The target is a bacterial protein containing a type I restriction-modification DNA specificity domain, with the sequence: MTLGDIAKFTYGYTDKAKTSGTARFIRITDIGDNGCLKQEDPKYVDLSEDSMKYQLHQGDLVMARTGATFGKTLYVPNDEPAVYASFLIKISLDNDVILNRYYWHFSKSTLYWEQANKLVSAGGQPQFNSNALCRVSVPVPSIEEQEVIISILDRFDALCNDLTSGLPAEIEARNKQYAYYRDKLLTFKEVLSA

The starting design is an 80-residue minibinder: MSLIEKIKEIRQRIKQKQAKLAEMEENGGGSWEDFVDLIYEILDDWEELQKLTKKLLKENKKKHKKKHKKGGKDDKDDDD

A model of the two together, with the target as the first chain:
């Protein structure tokens, strides 16, 4: 299925980022390499009648449509007040068909990035807008199979995120295991034929 | 068994299960469920390894602090 068949896209809120405010203002630079929200250098915006329309909740998906982080997708970690900025696209999935957490793992996959790199505009500043995003092909197994995949990959992701262990070779091995099983589970023929 | 020996044993178990998984994929044998069950076993081992690694690092920190604390003014007879 293409993402255009199963999703709606909305661009974010335009305002100046502040060093304090009533909501976290999530910008393209706040998405880490692993698709998690960076804790460093947080910026804020005040919740208002206008900015509330762009409020995020736990499990929401936002993707950077330009810049060095283009194509990276954040899974919103909690319900703390947050608003997404204009260079982000909110991806609203049909959750009867595809789960947000499953899509987030897919968005880190080789299968996703091979497509994103072909679809992004050429030039100095990459542009990965909603028209390009609509053309991304997503493997969509049954919801039950998506839940199994999420269960496995969330546990590997948690192992990868435990950097406080301090064993570099072990941390590298955890990341390789996550990437290997992510790509295998997303392309398993039984999953695709279900 | 020492903490290091336990860690080595778990790493070996993971290697053995990864080899079994690779053989299952190459031979085209096994169902989705067989594949998933083996992955869950590998996950269990990785999570146990994480716990033991944290414990090992904690023990090494304590040993390093004792050695550093004794560095310039070590008194081996001060164990009273």
């Amino acid at each position: 299925m293409t993402l255009g068949d199963i999703a709606k896209f909305t661009y974010g809120y335009t305002d100046k980022a502040k060093t304090s405010g009533t909501a976290r203002f999530i910008r393209i630079t706040d998405i880490g390499d692993n698709g998690c929200l960076k804790q460093e250098d947080p910026k804020y915006v005040d919740l208002s009648e206008d900015s509330m329309k762009y409020q995020l909740h736990q499990g929401d998906l936002v993707m950077a449509r330009t810049g060095a982080t283009f194509g990276k997708t954040l899974y919103v970690p909690n319900d703390e007040p947050a608003v997404y900025a204009s260079f982000l696209i909110k991806i609203s999935l049909d959750n009867d068909v595809i789960l947000n957490r499953y899509y987030w793992h897919f968005s880190k996959s080789t299968l996703y990035w091979e497509q994103a790199n072909k679809l992004v505009s050429a030039g100095g500043q990459p542009q990965f807008n909603s028209n390009a995003l609509c053309r991304v092909s997503v493997p969509v197994p049954s919801i039950e199979e998506q839940e199994v995949i999420i269960s496995i990959l969330d546990r590997f992701d948690a192992l990868c995120n435990d950097l406080t262990s301090g064993l570099p070779a072990e941390i590298e091995a955890r990341n390789k295991q996550y990437a290997y099983y992510r790509d295998k589970l997303l392309t398993f023929k039984e999953v695709l034929s279900a | 068994m020492s903490l290091i020996e336990k860690i080595k044993e778990i790493r070996q178990r993971i290697k053995q299960k990864q080899a079994k998984l690779a053989e299952m994929e190459e031979n085209g044998g096994g169902s989705w469920e067989d594949f998933v069950d083996l992955i869950y076993e590998i996950l269990d081992d990785w999570e146990e390894l994480q716990k033991l690694t944290k414990k090992l690092l904690k023990e090494n920190k304590k040993k390093h602090k004792k050695k550093h604390k004794k560095g310039g003014k070590d008194d081996k007879d001060d164990d009273d």

The site is largely helical. Target residues Val148, Ile149, Ile152, Phe156, Leu159, Tyr181, Leu185 and Phe188 form a hydrophobic surface, accompanied by charged Arg155, Asp162 and Glu170. The binder lays its second helix along this surface, while its first helix adds mostly polar contacts. All structures and outcomes here come from computation, and none from experiment. Each mutant is built on the best design so far, the incumbent, and judged against it.

The first mutant carries W46A. Binder Trp46, in the second helix, rests against target Phe156, Leu159, Ala173, Arg174 and Gln177. Were the binder to take on this substitution, the predicted result would be improved binding, and the mutant becomes the incumbent. Alanine only grazes Leu159 and Arg174, and binder Leu49 and Thr53 lose contact with Glu170. These losses do not explain the gain, though the bulky indole may have kept the helix from seating well.

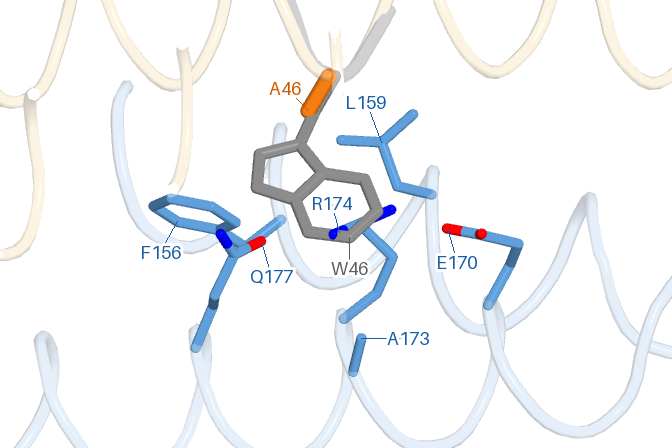
W46A near target Phe156, Leu159, Arg174 and Gln177, with the old side chain gray, the new one orange and the target's residues blue. Throughout, dashed lines are the polar contacts of just the one model drawn; the discussion ignores those that don't recur across predictions.

E47Y replaces a glutamate that forms a salt bridge with target Arg155 and touches Leu159. The predicted affinity of this variant comes out behind the incumbent's. Tyrosine lies against both residues and hydrogen-bonds to the Arg155 backbone, which apparently does not compensate for the lost charge pairing.

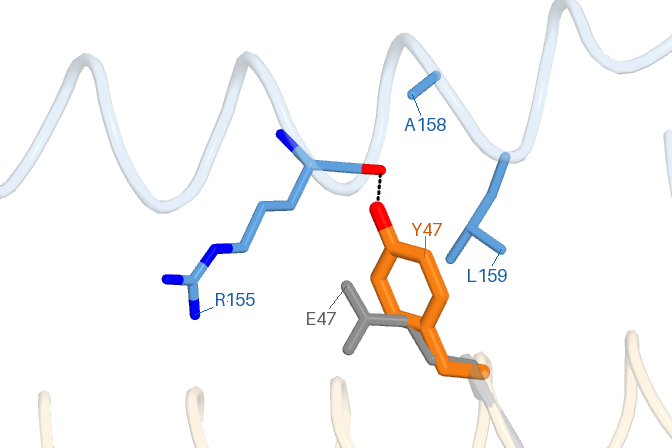
E47Y beside target Arg155, Ala158 and Leu159.

The next mutant combines L43F, D44N and E47F. Binder Leu43 contacts target Ile152, Arg155 and Phe156, while Asp44 and Glu47 pair with Arg155. This binder is predicted to be far weaker than the incumbent. Phe43 trades Ile152 for Leu159, Asn44 has no stable partner, and Phe47 only brushes Leu159. Stripping the acids from around Arg155 is a plausible cause, although the substitutions cannot be separated.

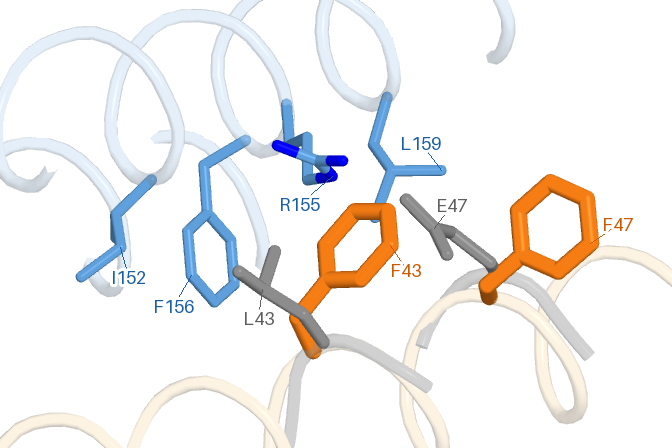
L43F and E47F with target Ile152, Arg155, Phe156 and Leu159.

W32F alters the start of the second helix, where tryptophan covers target Val148, Ile149, Leu185, Phe188 and Val191. It is expected to weaken binding. The smaller ring no longer reaches Val148 or Val191, and the reduced coverage may account for the loss in this background.

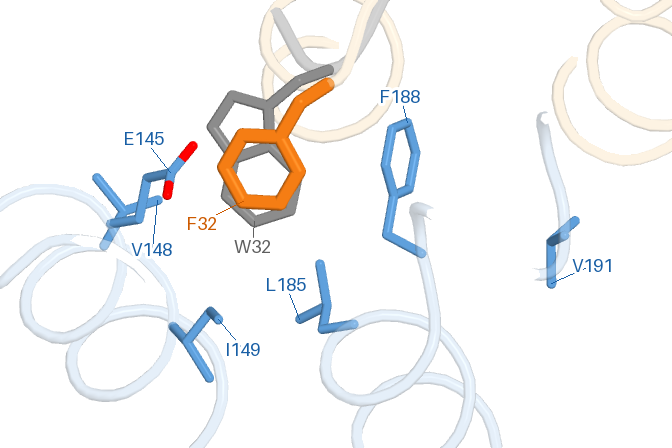
W32F among target Val148, Ile149, Leu185, Phe188 and Val191.

D44L, Q50I and T53V come together, replacing the binder's aspartate at target Arg155, its glutamine against Leu159 and Asp162, and its threonine against Leu167. If the binder takes these on, its modelled engagement will likely be severely impaired. No reliable bound arrangement emerges, so contacts cannot be read. Placing hydrophobic groups near target charges may contribute.

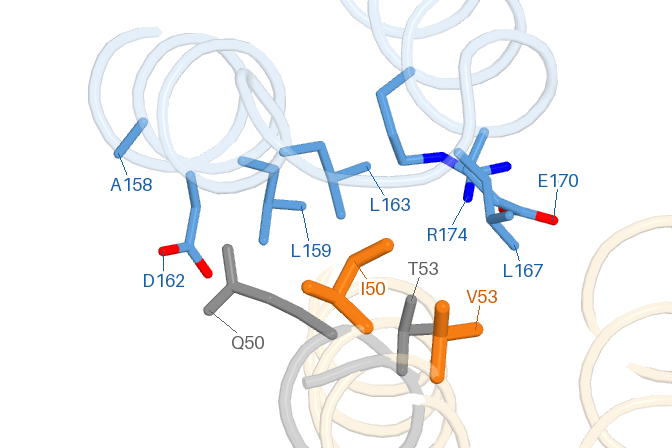
Q50I and T53V near target Leu159, Asp162, Leu167 and Glu170.

R11D reverses the charge of a first-helix arginine that pairs with target Glu170. Were the binder to adopt it, the computed result would be a loss of binding. Asp11 makes no lasting contact, probably because a short acid can neither reach nor attract the glutamate.

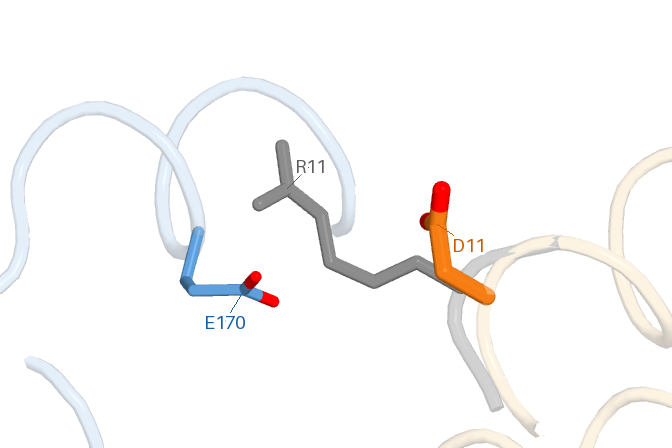
R11D with target Glu170.

T53R changes the threonine lying against target Leu167. The predicted affinity of this variant comes out ahead, making it the incumbent. Arg53 touches Leu167 and Glu170 only lightly, and binder Leu57 loses contact with Gly166. A positive charge near Glu170 may help, though such faint contacts are thin evidence.

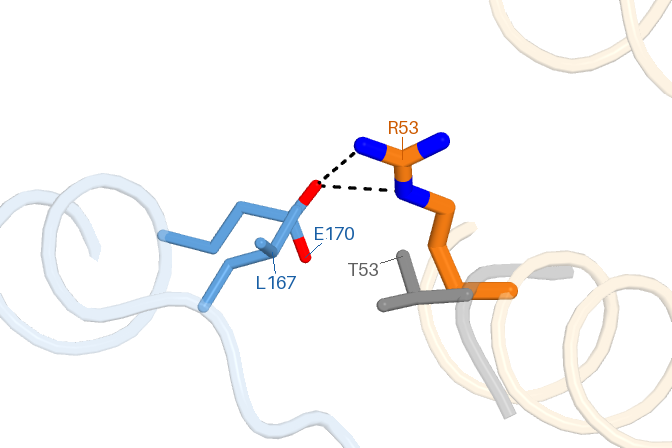
T53R beside target Leu167 and Glu170.

Another mutant joins R11Y, L43F and K54R. Binder Arg11 and Lys54 form salt bridges with target Glu170 and Asp162, respectively, and Leu43 sits against Ile152, Arg155 and Phe156. The combination is predicted to be a much weaker binder, with no dependable placement on the target. Losing the Arg11 charge or crowding position 43 could be responsible, but neither is isolated here.

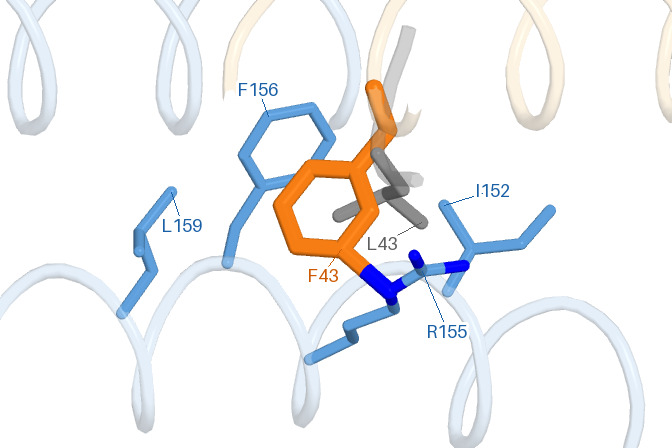
L43F among target Ile152, Arg155, Phe156 and Leu159.

K65A removes a lysine far along the second helix that has no persistent target contact. It is expected to leave binding about as it is, so the incumbent stays. Ala65 likewise touches nothing, consistent with a position outside the interface, although binder Leu57 slips off target Ser165.

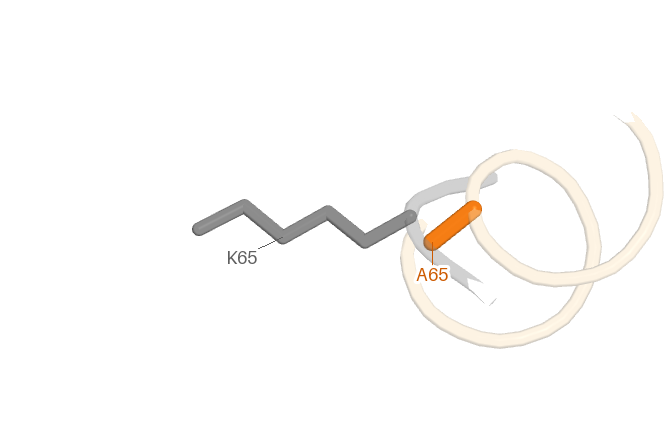
K65A, with no target residue close enough to be drawn.

L43V shortens the leucine that meets target Ile152, Arg155 and Phe156. If the binder takes it on, its predicted engagement will likely be preserved, and the incumbent is retained. Valine keeps Arg155 and Phe156 but releases Ile152, as does binder Val36. Binder Gln18 moves its hydrogen bond from Gln177 to Tyr181, while Tyr40 gains Val148 and Ile42 settles against Tyr181, perhaps offsetting the losses.

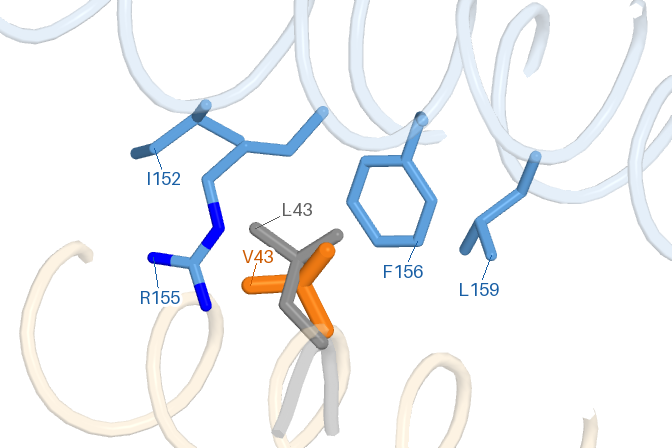
L43V among target Ile152, Arg155, Phe156 and Leu159.

I14F, I42N and L57I are made together. Binder Ile14 grazes target Gln177, Ile42 lightly touches Phe156, Gln177 and Tyr181, and Leu57 rests on Ser165. Were the binder to accept all three, the modelled result would be weaker binding. Phe14 presses against Gln177 and Asn42 hydrogen-bonds to Tyr181, but Ile57 loosens from Ser165 and binder Gln18 loses its bond to Gln177. The new contacts seem not to repay those given up.

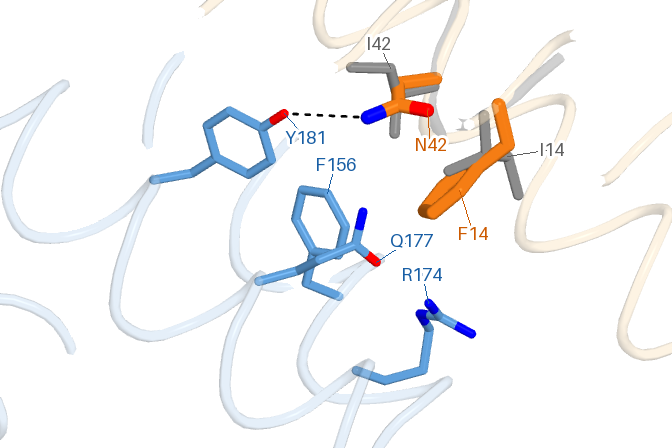
I42N and I14F near target Phe156, Gln177 and Tyr181.

F35S, E47R and R53Y replace the binder's ring against target Lys184, Leu185 and Phe188, its glutamate at Arg155, and its arginine near Leu167 and Glu170. The computed affinity of this variant falls far behind, and no trustworthy complex is obtained. Lost hydrophobic cover and a positive charge facing Arg155 are both plausible causes.

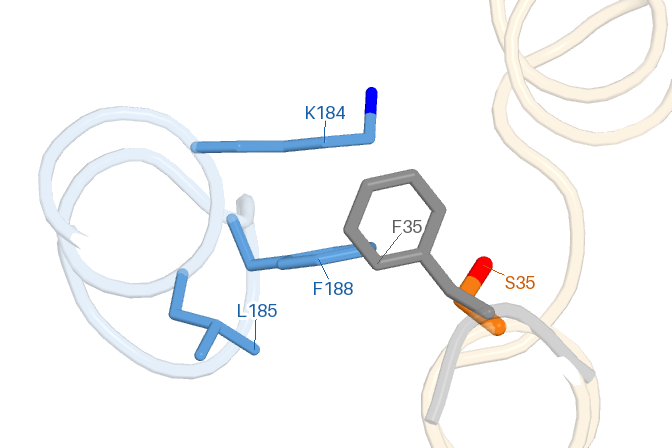
F35S beside target Lys184, Leu185 and Phe188.

F35Y, V36T and L38V are more conservative. Binder Phe35 contacts target Lys184, Leu185 and Phe188, Val36 contacts Val148 and Ile152, and Leu38 has no regular partner. This binder is predicted to be stronger and becomes the incumbent. Tyr35 keeps Leu185 and Phe188, Thr36 keeps the valine's partners, and Val38 stays clear. Elsewhere, binder Glu25, Tyr40 and Ile42 gain packing against Tyr180, Val148 and Phe156, respectively, while Leu57 leaves Ser165. A subtle reseating may explain the gain, which cannot be assigned to one substitution.

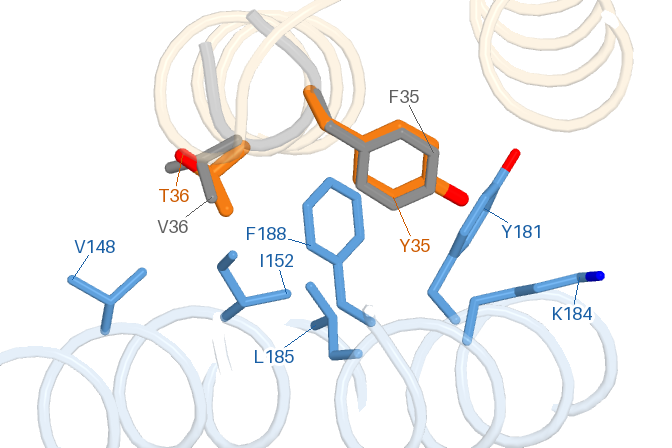
F35Y and V36T with target Val148, Ile152, Leu185 and Phe188.

Q50L replaces a glutamine that lies against target Leu159 and hydrogen-bonds to Asp162. It is expected to weaken binding. Leucine touches both and adds Leu163, but cannot make the hydrogen bond, and binder Ile42 leaves Phe156. The aspartate probably prefers a polar neighbour.

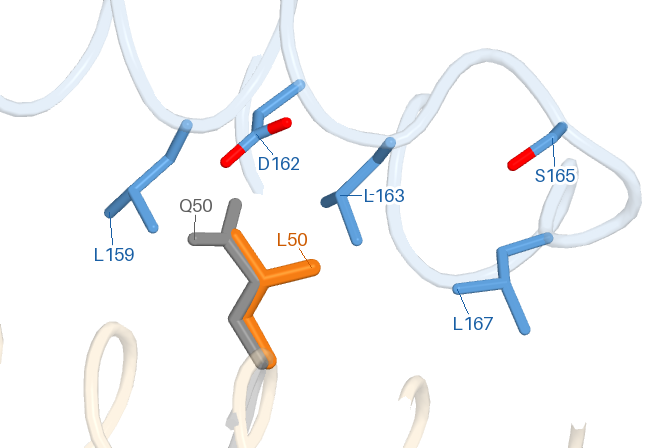
Q50L near target Leu159, Asp162 and Leu163.

E33K, I39E and E47D form another combination. Binder Glu33 makes no sustained contact, Ile39 nestles among target Ile152, Phe156, Tyr181 and Leu185, and Glu47 meets Arg155 and Leu159. If the binder takes these on, its predicted engagement will likely be greatly impaired. Lys33 remains free, Glu39 loses Phe156, and Asp47 keeps the salt bridge but loses Leu159. Contacts from binder Gln18, Tyr35 and Ala46 also lapse. Burying a charge at position 39 is the likeliest cause, though it is not tested alone.

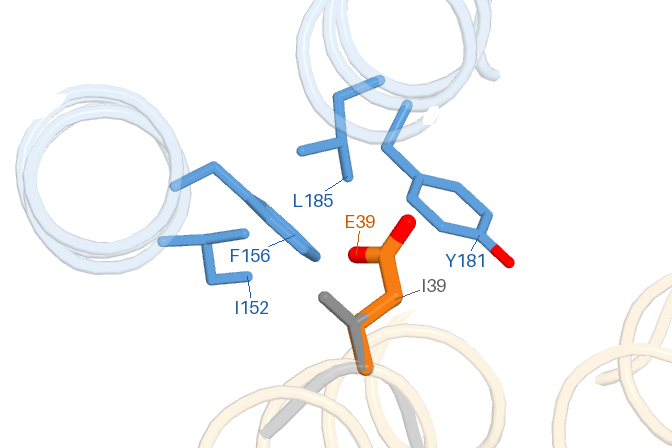
I39E among target Ile152, Phe156, Tyr181 and Leu185.

W32F is now made on the current incumbent, whose tryptophan spans target Glu145, Val148, Ile149, Leu185, Phe188 and Val191. Were the binder to take it on, the predicted result would be essentially unchanged binding, so the incumbent stands. Phe32 loses Leu185 and Val191, and binder Ile42 leaves Phe156. This time the ring holds Val148, which may be why the substitution is better tolerated than before.

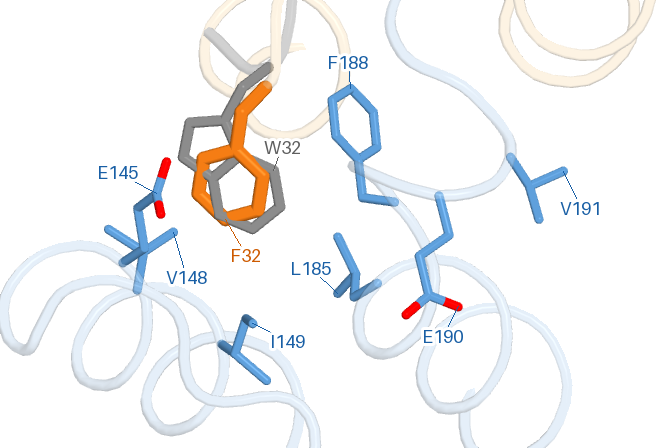
W32F among target Glu145, Val148, Ile149, Leu185, Phe188 and Val191.

The best design overall carries F35Y, V36T, L38V, W46A and T53R. It is predicted to bind far better than the start, through a confidently modelled interface in which binder Arg53 forms a salt bridge with target Glu170. Its sequence is: MSLIEKIKEIRQRIKQKQAKLAEMEENGGGSWEDYTDVIYEILDDAEELQKLRKKLLKENKKKHKKKHKKGGKDDKDDDD

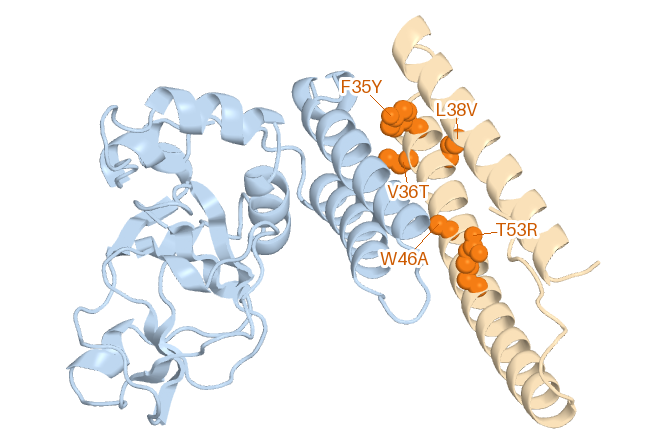
The final complex, with the target pale blue, the binder pale orange and the side chains that differ from the start as orange spheres.

The predictions favor a hydrophobic binder face with polar residues matched to the target's charges. They favor aromatic rings at binder positions 32 and 35 over target Leu185 and Phe188, with tryptophan the safer choice at 32. Aliphatic side chains suit 39 and 43 near Ile152 and Phe156, and alanine does better than tryptophan at 46. Around this core, they favor acids at 44 and 47 for Arg155, arginines at 11 and 53 for Glu170, and glutamine at 50 for Asp162, which also pairs with Lys54. They disfavor giving up these polar pairings for extra packing or placing like charges face to face. On the weaker evidence of combined substitutions, a charge at 39, serine at 35 and phenylalanine at 43 are also best avoided.